User: Which surface of the target, ATP synthase subunit delta from Saprospiraceae, does this 68-residue minibinder cover?

Target: MSVSQVASRYAKSLLDLAIEQGKTEVVKGDMANFKEALKSRDLYLLLKSPIIYPTKKISALKAVFEGKLDSLTMSFFELTIRKGREPLLVDIADEFNLQYNEHFNIALVKVTSATALDQTTTDQILSKVKELIGTDKTIQLDTHIDAAIIGGFIIQFGDNLYDSSVVYQLAKLKQSFSHNS

Starting binder: METLEELFEKAYELLSEIDDEDKDFLSVMRIFVAISYNYKNGDYTEEEAYNALLSLLEALEEIKEKNQ

Folding the sequences together gives this model.
């Protein structure tokens, strides 16, 4: 089984646990807080270390997160460490968020634009997204600015890409010049 | 007659012996965490946790036998 498959299975178990205990939002917040804390290089390296004993990793985790993570999350993480899967904890947190969105029918949509989106452009994007994915999903826009696309916008969700950028149209035009006879 | 603490230790030991790539491992790990959590928080009585652990131990032993 691949590393990503292991992380996905652990994330599913944690999500099922959170749903069963009525703590889904608490555990989701704990995943975000955990990832934020791992911006500390010392904590990150401790969890990645192949030579630090599991009991010491657990003690450090408790010292950092005492009263900050729910005891349900802490108990799951402790068992994860004892099974030697703590190097995957960031991947598990990322998979938890993806599976959370899927379970609650949330479509995370990345939008890249050349300049800040105005309301008219945002409405066009929302209309296009609703056309592509249907009306049964909650749409969450994650917007980014990249002047290098010159104009237009790029919409990404799951495996789907809709590119209406000026850069893309110019690349298509250049390609058609190469194929002219 | 085993104490509740001894049952928790036995369940933990069996969990450590089962390969985490076994299709049932994460289900039984999740159930163990839930029992421990509910007992610690007072949602389970000692008797309820004891009986839940006995049932979990049966499932853990079945997984171990199936893998042999």
């Amino acid at each position: 089984m691949s590393v990503s498959q292991v992380a996905s299975r652990y994330a599913k178990s944690l999500l099922d646990l959170a749903i069963e205990q009525g703590k889904t939002e608490v555990v989701k917040g704990d995943m975000a807080n955990f990832k934020e804390a791992l911006k500390s290089r010392d904590l990150y390296l401790l969890l990645k270390s192949p030579i630090i004993y599991p009991t010491k990793k657990i003690s450090a985790l408790k010292a950092v997160f005492e009263g900050k993570l729910d005891s349900l999350t802490m108990s799951f993480f402790e068992l994860t460490i004892r099974k030697g899967r703590e190097p995957l904890l960031v991947d598990i947190a990322d998979e938890f968020n993806l599976q959370y969105n899927e379970h609650f029918n949330i479509a995370l949509v990345k939008v890249t634009s050349a300049t800040a989106l105005d309301q008219t452009t945002t409405d066009q994007i929302l209309s296009k997204v609703k056309e592509l994915i249907g009306t049964d999903k909650t749409i969450q826009l994650d917007t980014h600015i990249d002047a290098a696309i010159i104009g237009g916008f790029i919409i990404q969700f799951g495996d789907n890409l809709y590119d209406s950028s000026v850069v893309y149209q110019l690349a298509k035009l250049k390609q058609s010049f190469s194929h002219n006879s | 007659m085993e104490t509740l603490e001894e049952l928790f230790e036995k369940a933990y030991e069996l969990l450590s012996e089962i390969d985490d790539e076994d299709k049932d491992f994460l289900s039984v790990m999740r159930i163990f965490v839930a029992i421990s959590y509910n007992y610690k928080n007072g949602d389970y009585t000692e008797e309820e946790a004891y009986n839940a652990l006995l049932s979990l131990l049966e499932a853990l032993e079945e997984i171990k036998e199936k893998n042999q």

Reply: It covers a mostly helical face, where the target's Y10, L17, F76 and L79 lie among charged residues such as R9, R82, K83 and R85. The binder meets it with two helices and the loop between them. All structures and effects here are computed, not measured, with each outcome resting on how a model rates the predicted interface.

User: Mutations are always in the binder, and the partners they touch are the target's. The first step is R to Y at position 30, in the second helix. The arginine lies against D16 and L17 and forms a salt bridge with E20.

Reply: Predicted affinity is much lower. Tyrosine keeps those neighbours but offers E20 only a hydrogen bond. A rigid, uncharged ring probably suits this acidic spot poorly, so the start remains the working design.

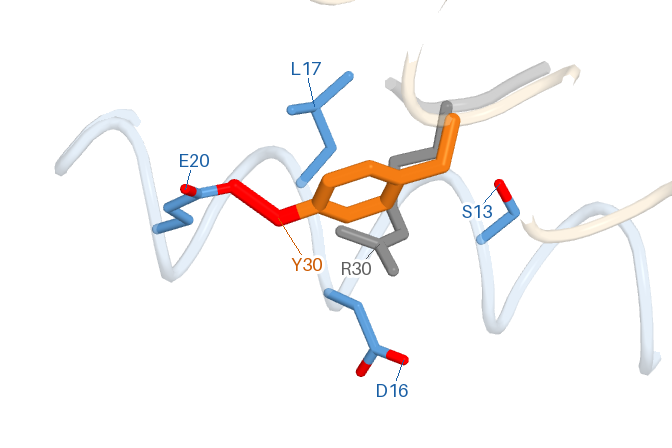
R to Y at position 30 near the target's D16, L17 and E20, with the old side chain gray, the new one orange and target residues blue. In every panel, a dashed line is a polar contact in that particular model; some don't hold up in repeat predictions, and the text doesn't count them.

User: What about F to D at position 25 with M to I at 29? F25 rests on K83, and M29 on Y10, F76 and L79.

Reply: The pair gives far lower predicted affinity and is discarded. The model cannot place the binder reliably, so new contacts are unknown. Lost hydrophobic packing is plausible, though neither mutation can be singled out.

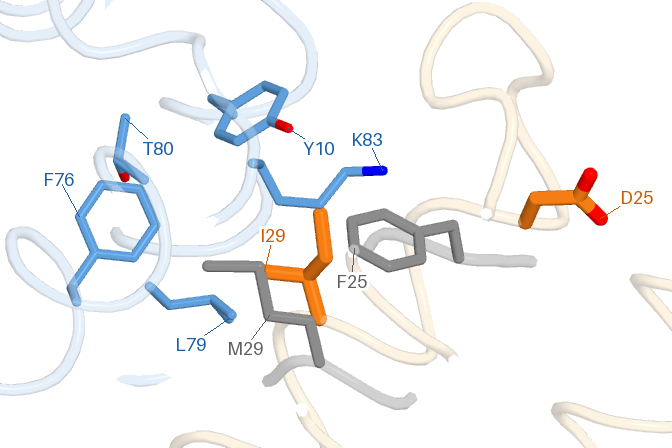
F to D at 25 and M to I at 29, with the target's Y10, F76, L79 and K83.

User: Next come L to P at 26 and Y to E at 37. L26 touches R9, Y10 and S13, while Y37 contacts L72 and hydrogen-bonds to the target's K23.

Reply: Predicted affinity ends up lower, and neither is kept. Proline loses Y10 and may strain the helix. Glutamate hydrogen-bonds to S71 and S75 but brings its negative charge close to D70, which could also cost something.

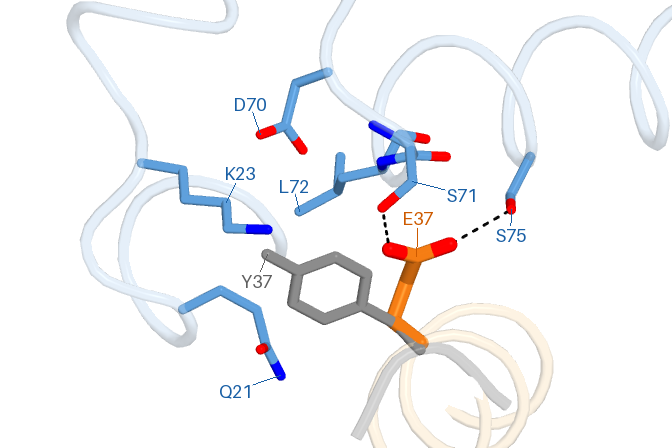
Y to E at 37, with the target's K23, D70, S71, L72 and S75.

User: Suppose L becomes I at both 15 and 26? The backbone of L15 hydrogen-bonds to K83, and that of L26 to S13.

Reply: This too is lower in predicted affinity and is left behind. Both bonds disappear, I15 only grazes L79 and K83, and I26 misses Y10. Branching next to the backbone may fit these helical sites less well.

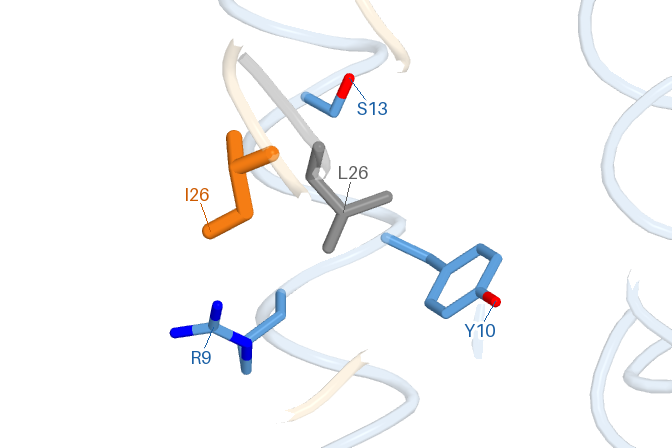
L to I at 26, with the target's R9, Y10 and S13.

User: And R to S at 30, replacing the arginine that reaches D16, L17 and E20?

Reply: Predicted affinity is higher, and this becomes the working design. Serine gives up those contacts and hydrogen-bonds to S13. That short polar link may help seat the helix, evidently without needing the salt bridge.

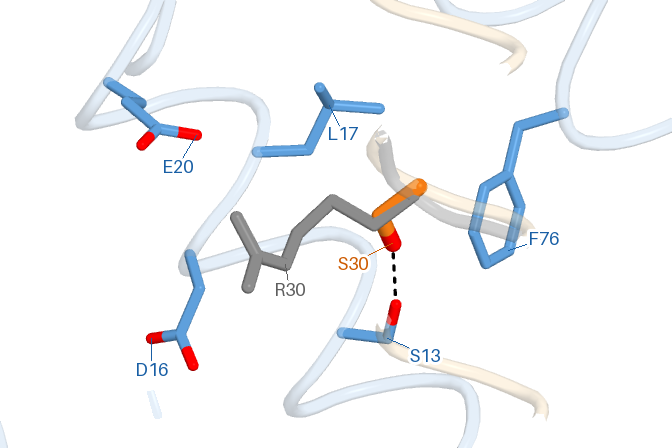
R to S at 30, with the target's S13, D16, L17 and E20.

User: The next step pairs K to P at 23 with V to L at 33. The binder's K23, in the loop, just brushes R9, and V33 sits against L17 and S75.

Reply: Together they leave predicted affinity much lower, so the working design stands. Proline still brushes R9, while leucine adds F76 and L79. Some hydrogen bonds vanish elsewhere, perhaps because proline constrains the loop, but this step cannot separate the two mutations.

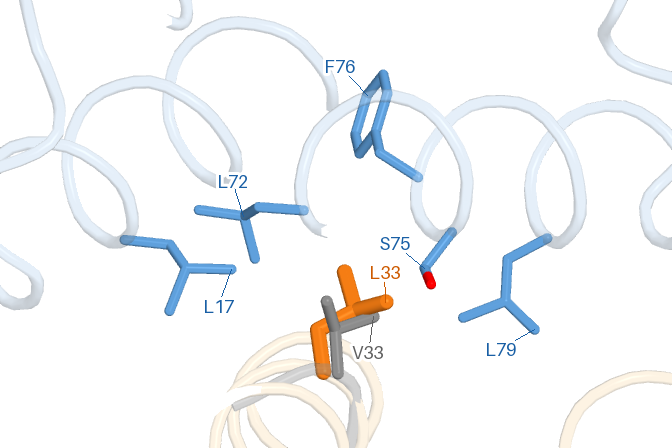
V to L at 33, with the target's L17, S75, F76 and L79.

User: How about L to Y at 15 and S to N at 30? L15 has its backbone bond to K83, and S30 its bond to S13.

Reply: Predicted affinity is about the same, and the pair is not adopted. Tyrosine lies against L79 and K83 and bonds to the backbone of L79, while asparagine preserves the S13 link. The binder's E21 loses its salt bridge to R85, so gains and losses may cancel.

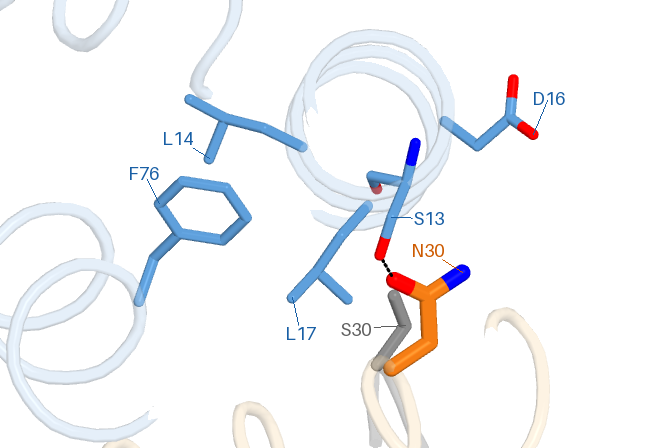
S to N at 30, with the target's S13, D16 and L17.

User: Now S to L at 16 comes with V to L at 33. S16 bonds to K83 through its backbone, and V33 touches L17 and S75.

Reply: The result is higher predicted affinity, and both join the working design. The binder's L16 keeps the backbone bond and leans on R82, L33 extends to F76 and L79, and L15 shifts from K83 to L79. Fuller nonpolar packing is a likely reason, with the credit undivided. Since L33 appears in both pairs, the earlier loss may owe more to the proline at 23.

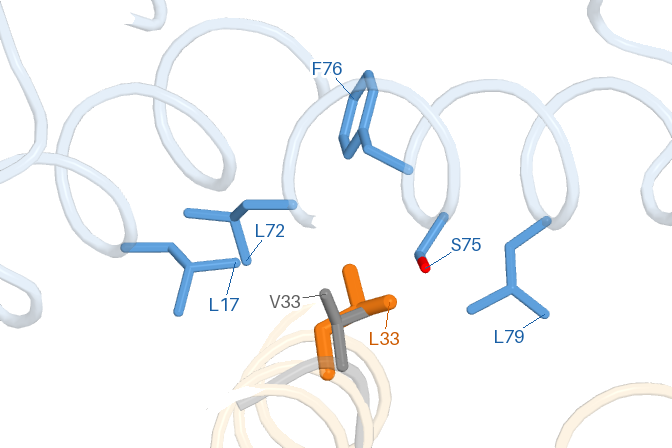
V to L at 33, among the target's L17, S75, F76 and L79.

User: What follows from L to V at 26 with N to H at 38? L26 meets R9, Y10 and S13, and N38 hardly reaches Q21.

Reply: Much lower predicted affinity follows, and the pair is dropped. Histidine gains a hydrogen bond to Q21, but valine trades Y10 for K12, and the binder's S30 loses S13. All three replacements at 26 miss Y10, suggesting that leucine's reach matters, although each comes with another mutation.

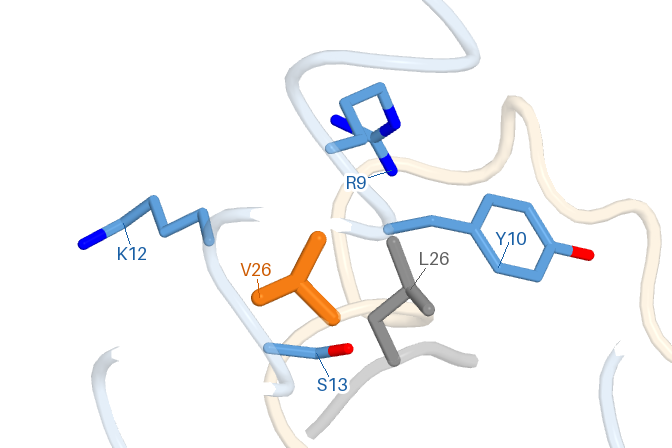
L to V at 26, with the target's R9, Y10, K12 and S13.

User: In the loop, take I to D at 18 and D to I at 20. The backbone of I18 bonds to K83. D20 hydrogen-bonds to R9 and Y10 and forms a salt bridge with R85.

Reply: Predicted affinity is far lower, so the swap is not retained. D18 finds no stable partner, and I20 has only a backbone bond to K83. Isoleucine cannot replace the aspartate's polar network, which probably anchors the loop.

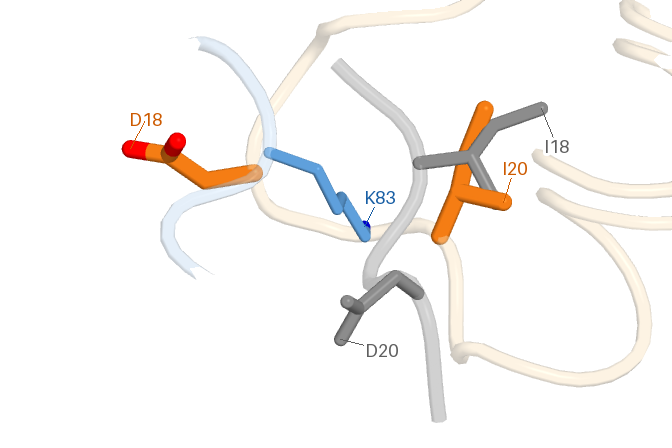
I to D at 18 and D to I at 20 near the target's K83, with the old binder laid onto the new pose.

User: Then there is L to Y at 16 with M to L at 29. L16 contacts R82 and K83, and M29 spans Y10, F76 and L79.

Reply: These make predicted affinity much lower and are set aside. Tyrosine keeps both partners, whereas L29 holds only L79. That points tentatively to methionine, whose flexible, unbranched chain can reach both aromatic rings.

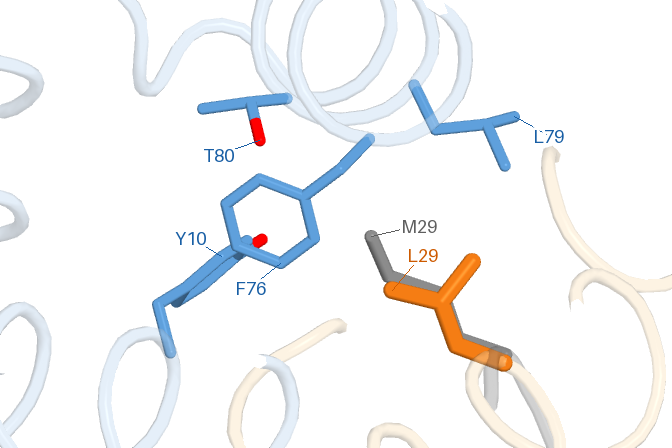
M to L at 29, with the target's Y10, F76 and L79.

User: What does L to S at 15 do alone? The leucine now rests against L79.

Reply: It leaves predicted affinity far lower, so leucine stays. Serine makes no lasting target contact, and the binder's L33 also loses L79. A large side chain here may both cover L79 and support neighbouring packing.

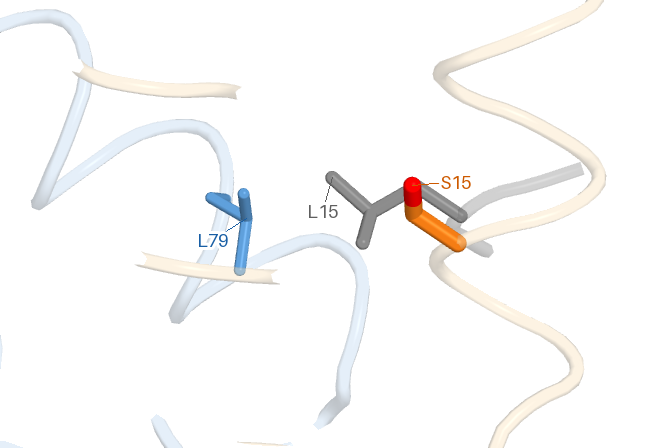
L to S at 15, beside the target's L79.

User: Consider E to R at 17 and F to Y at 32. E17 has no consistent partner, and F32 touches L79.

Reply: Predicted affinity is essentially unchanged, as is the working design. Arginine finds no partner either, and tyrosine only skims L79, so both positions may be peripheral.

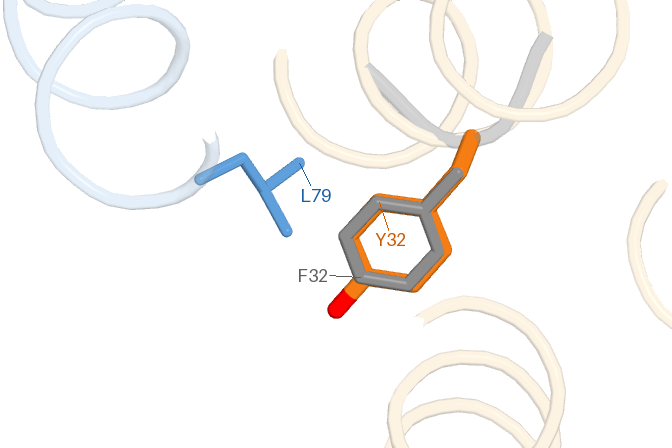
F to Y at 32, beside the target's L79.

User: And S to K at 30, where serine bonds to S13?

Reply: Predicted affinity holds level, and serine is retained. Lysine lies along D16, L17 and E20 and forms a salt bridge with E20, apparently a fair trade. Arginine makes similar contacts, so these alone do not explain why serine improves on it.

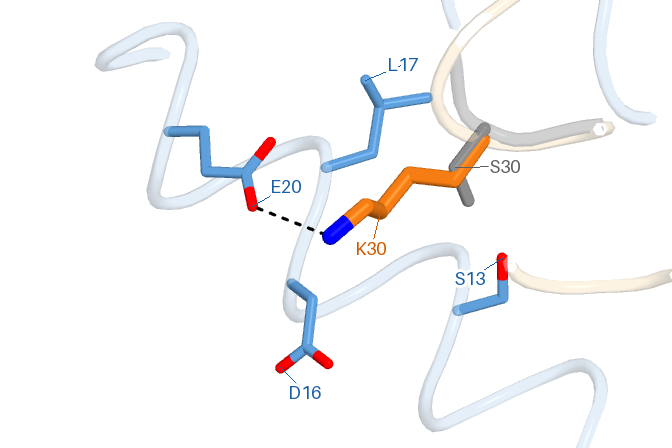
S to K at 30, with the target's S13, D16, L17 and E20.

User: What if that serine, with its S13 bond, changes from S to L at 30?

Reply: Predicted affinity is lower, and serine again stays. Leucine touches D16 and L17 but bonds to neither S13 nor E20, probably leaving nonpolar bulk in a polar spot.

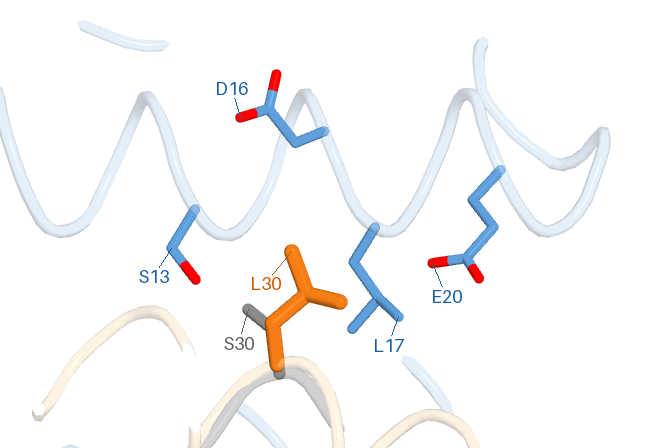
S to L at 30, with the target's S13, D16, L17 and E20.

User: How does Y to E at 12 fare? The tyrosine contacts L79 and hydrogen-bonds to R82.

Reply: There is little difference in predicted affinity, and tyrosine is kept. Glutamate still touches L79 and forms a salt bridge with R82, seemingly filling the same role.

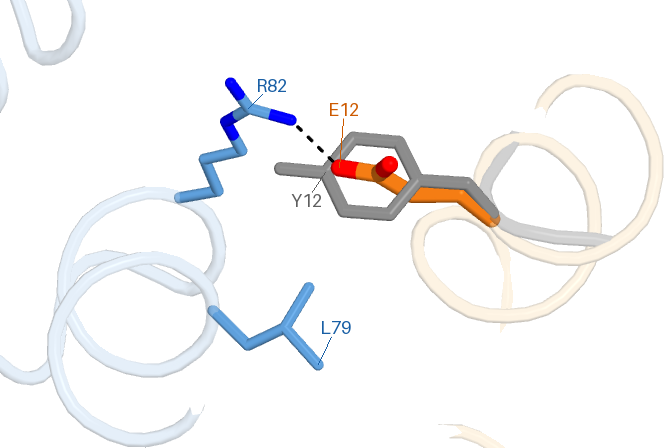
Y to E at 12, with the target's L79 and R82.

User: What about L to F at 16 with D to Q at 20? L16 meets R82 and K83, while D20 engages R9, Y10 and R85.

Reply: Predicted affinity is much lower, and neither carries forward. No dependable pose emerges to show new contacts. Removing the charge that pairs with R85 is one possible cause, and the ring's bulk at 16 is another.

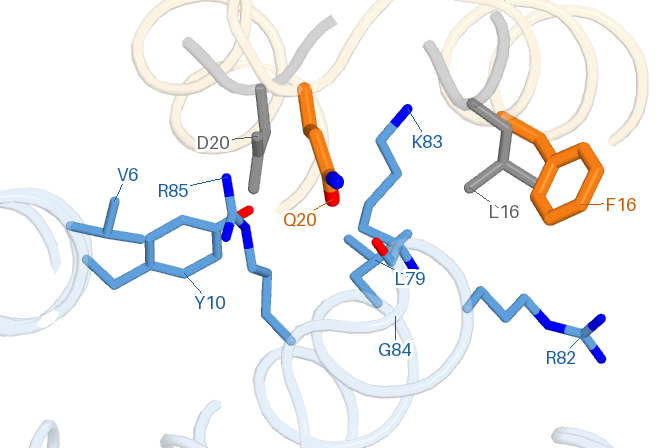
L to F at 16 and D to Q at 20, with the target's Y10, R82, K83 and R85.

User: Which design comes out best, and what does this target want?

Reply: The best carries S to L at 16, R to S at 30 and V to L at 33. Its interface is modelled confidently, with predicted affinity far higher than at the start.

Final binder: METLEELFEKAYELLLEIDDEDKDFLSVMSIFLAISYNYKNGDYTEEEAYNALLSLLEALEEIKEKNQ

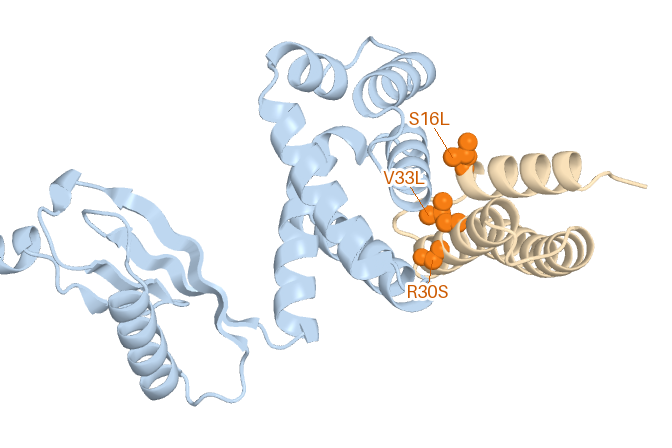
The final complex, with the target pale blue, the binder pale orange and side chains that differ from the start as orange spheres.

The predictions favor a hydrophobic centre, with the binder's L26, M29 and L33 covering the target's Y10, L17, F76 and L79, and leucines at 15 and 16 against L79 and R82. Beside it, they favor an acidic loop, with the binder's D20 and E21 pairing with R85 and backbone bonds reaching R9 and K83. The binder's F25 and Y37 add contacts with K83 and the stretch from D70 to L72. Position 30 does best with serine or lysine, and position 12 accepts tyrosine or glutamate facing R82.

They disfavor serine at 15 and tyrosine or leucine at 30. On the weaker evidence of paired mutations, they also argue against proline at 23 or 26, replacing L26 or M29 even with similar hydrophobic residues, aromatic rings at 16, acids at 25 or 37, and removing the charge at 20.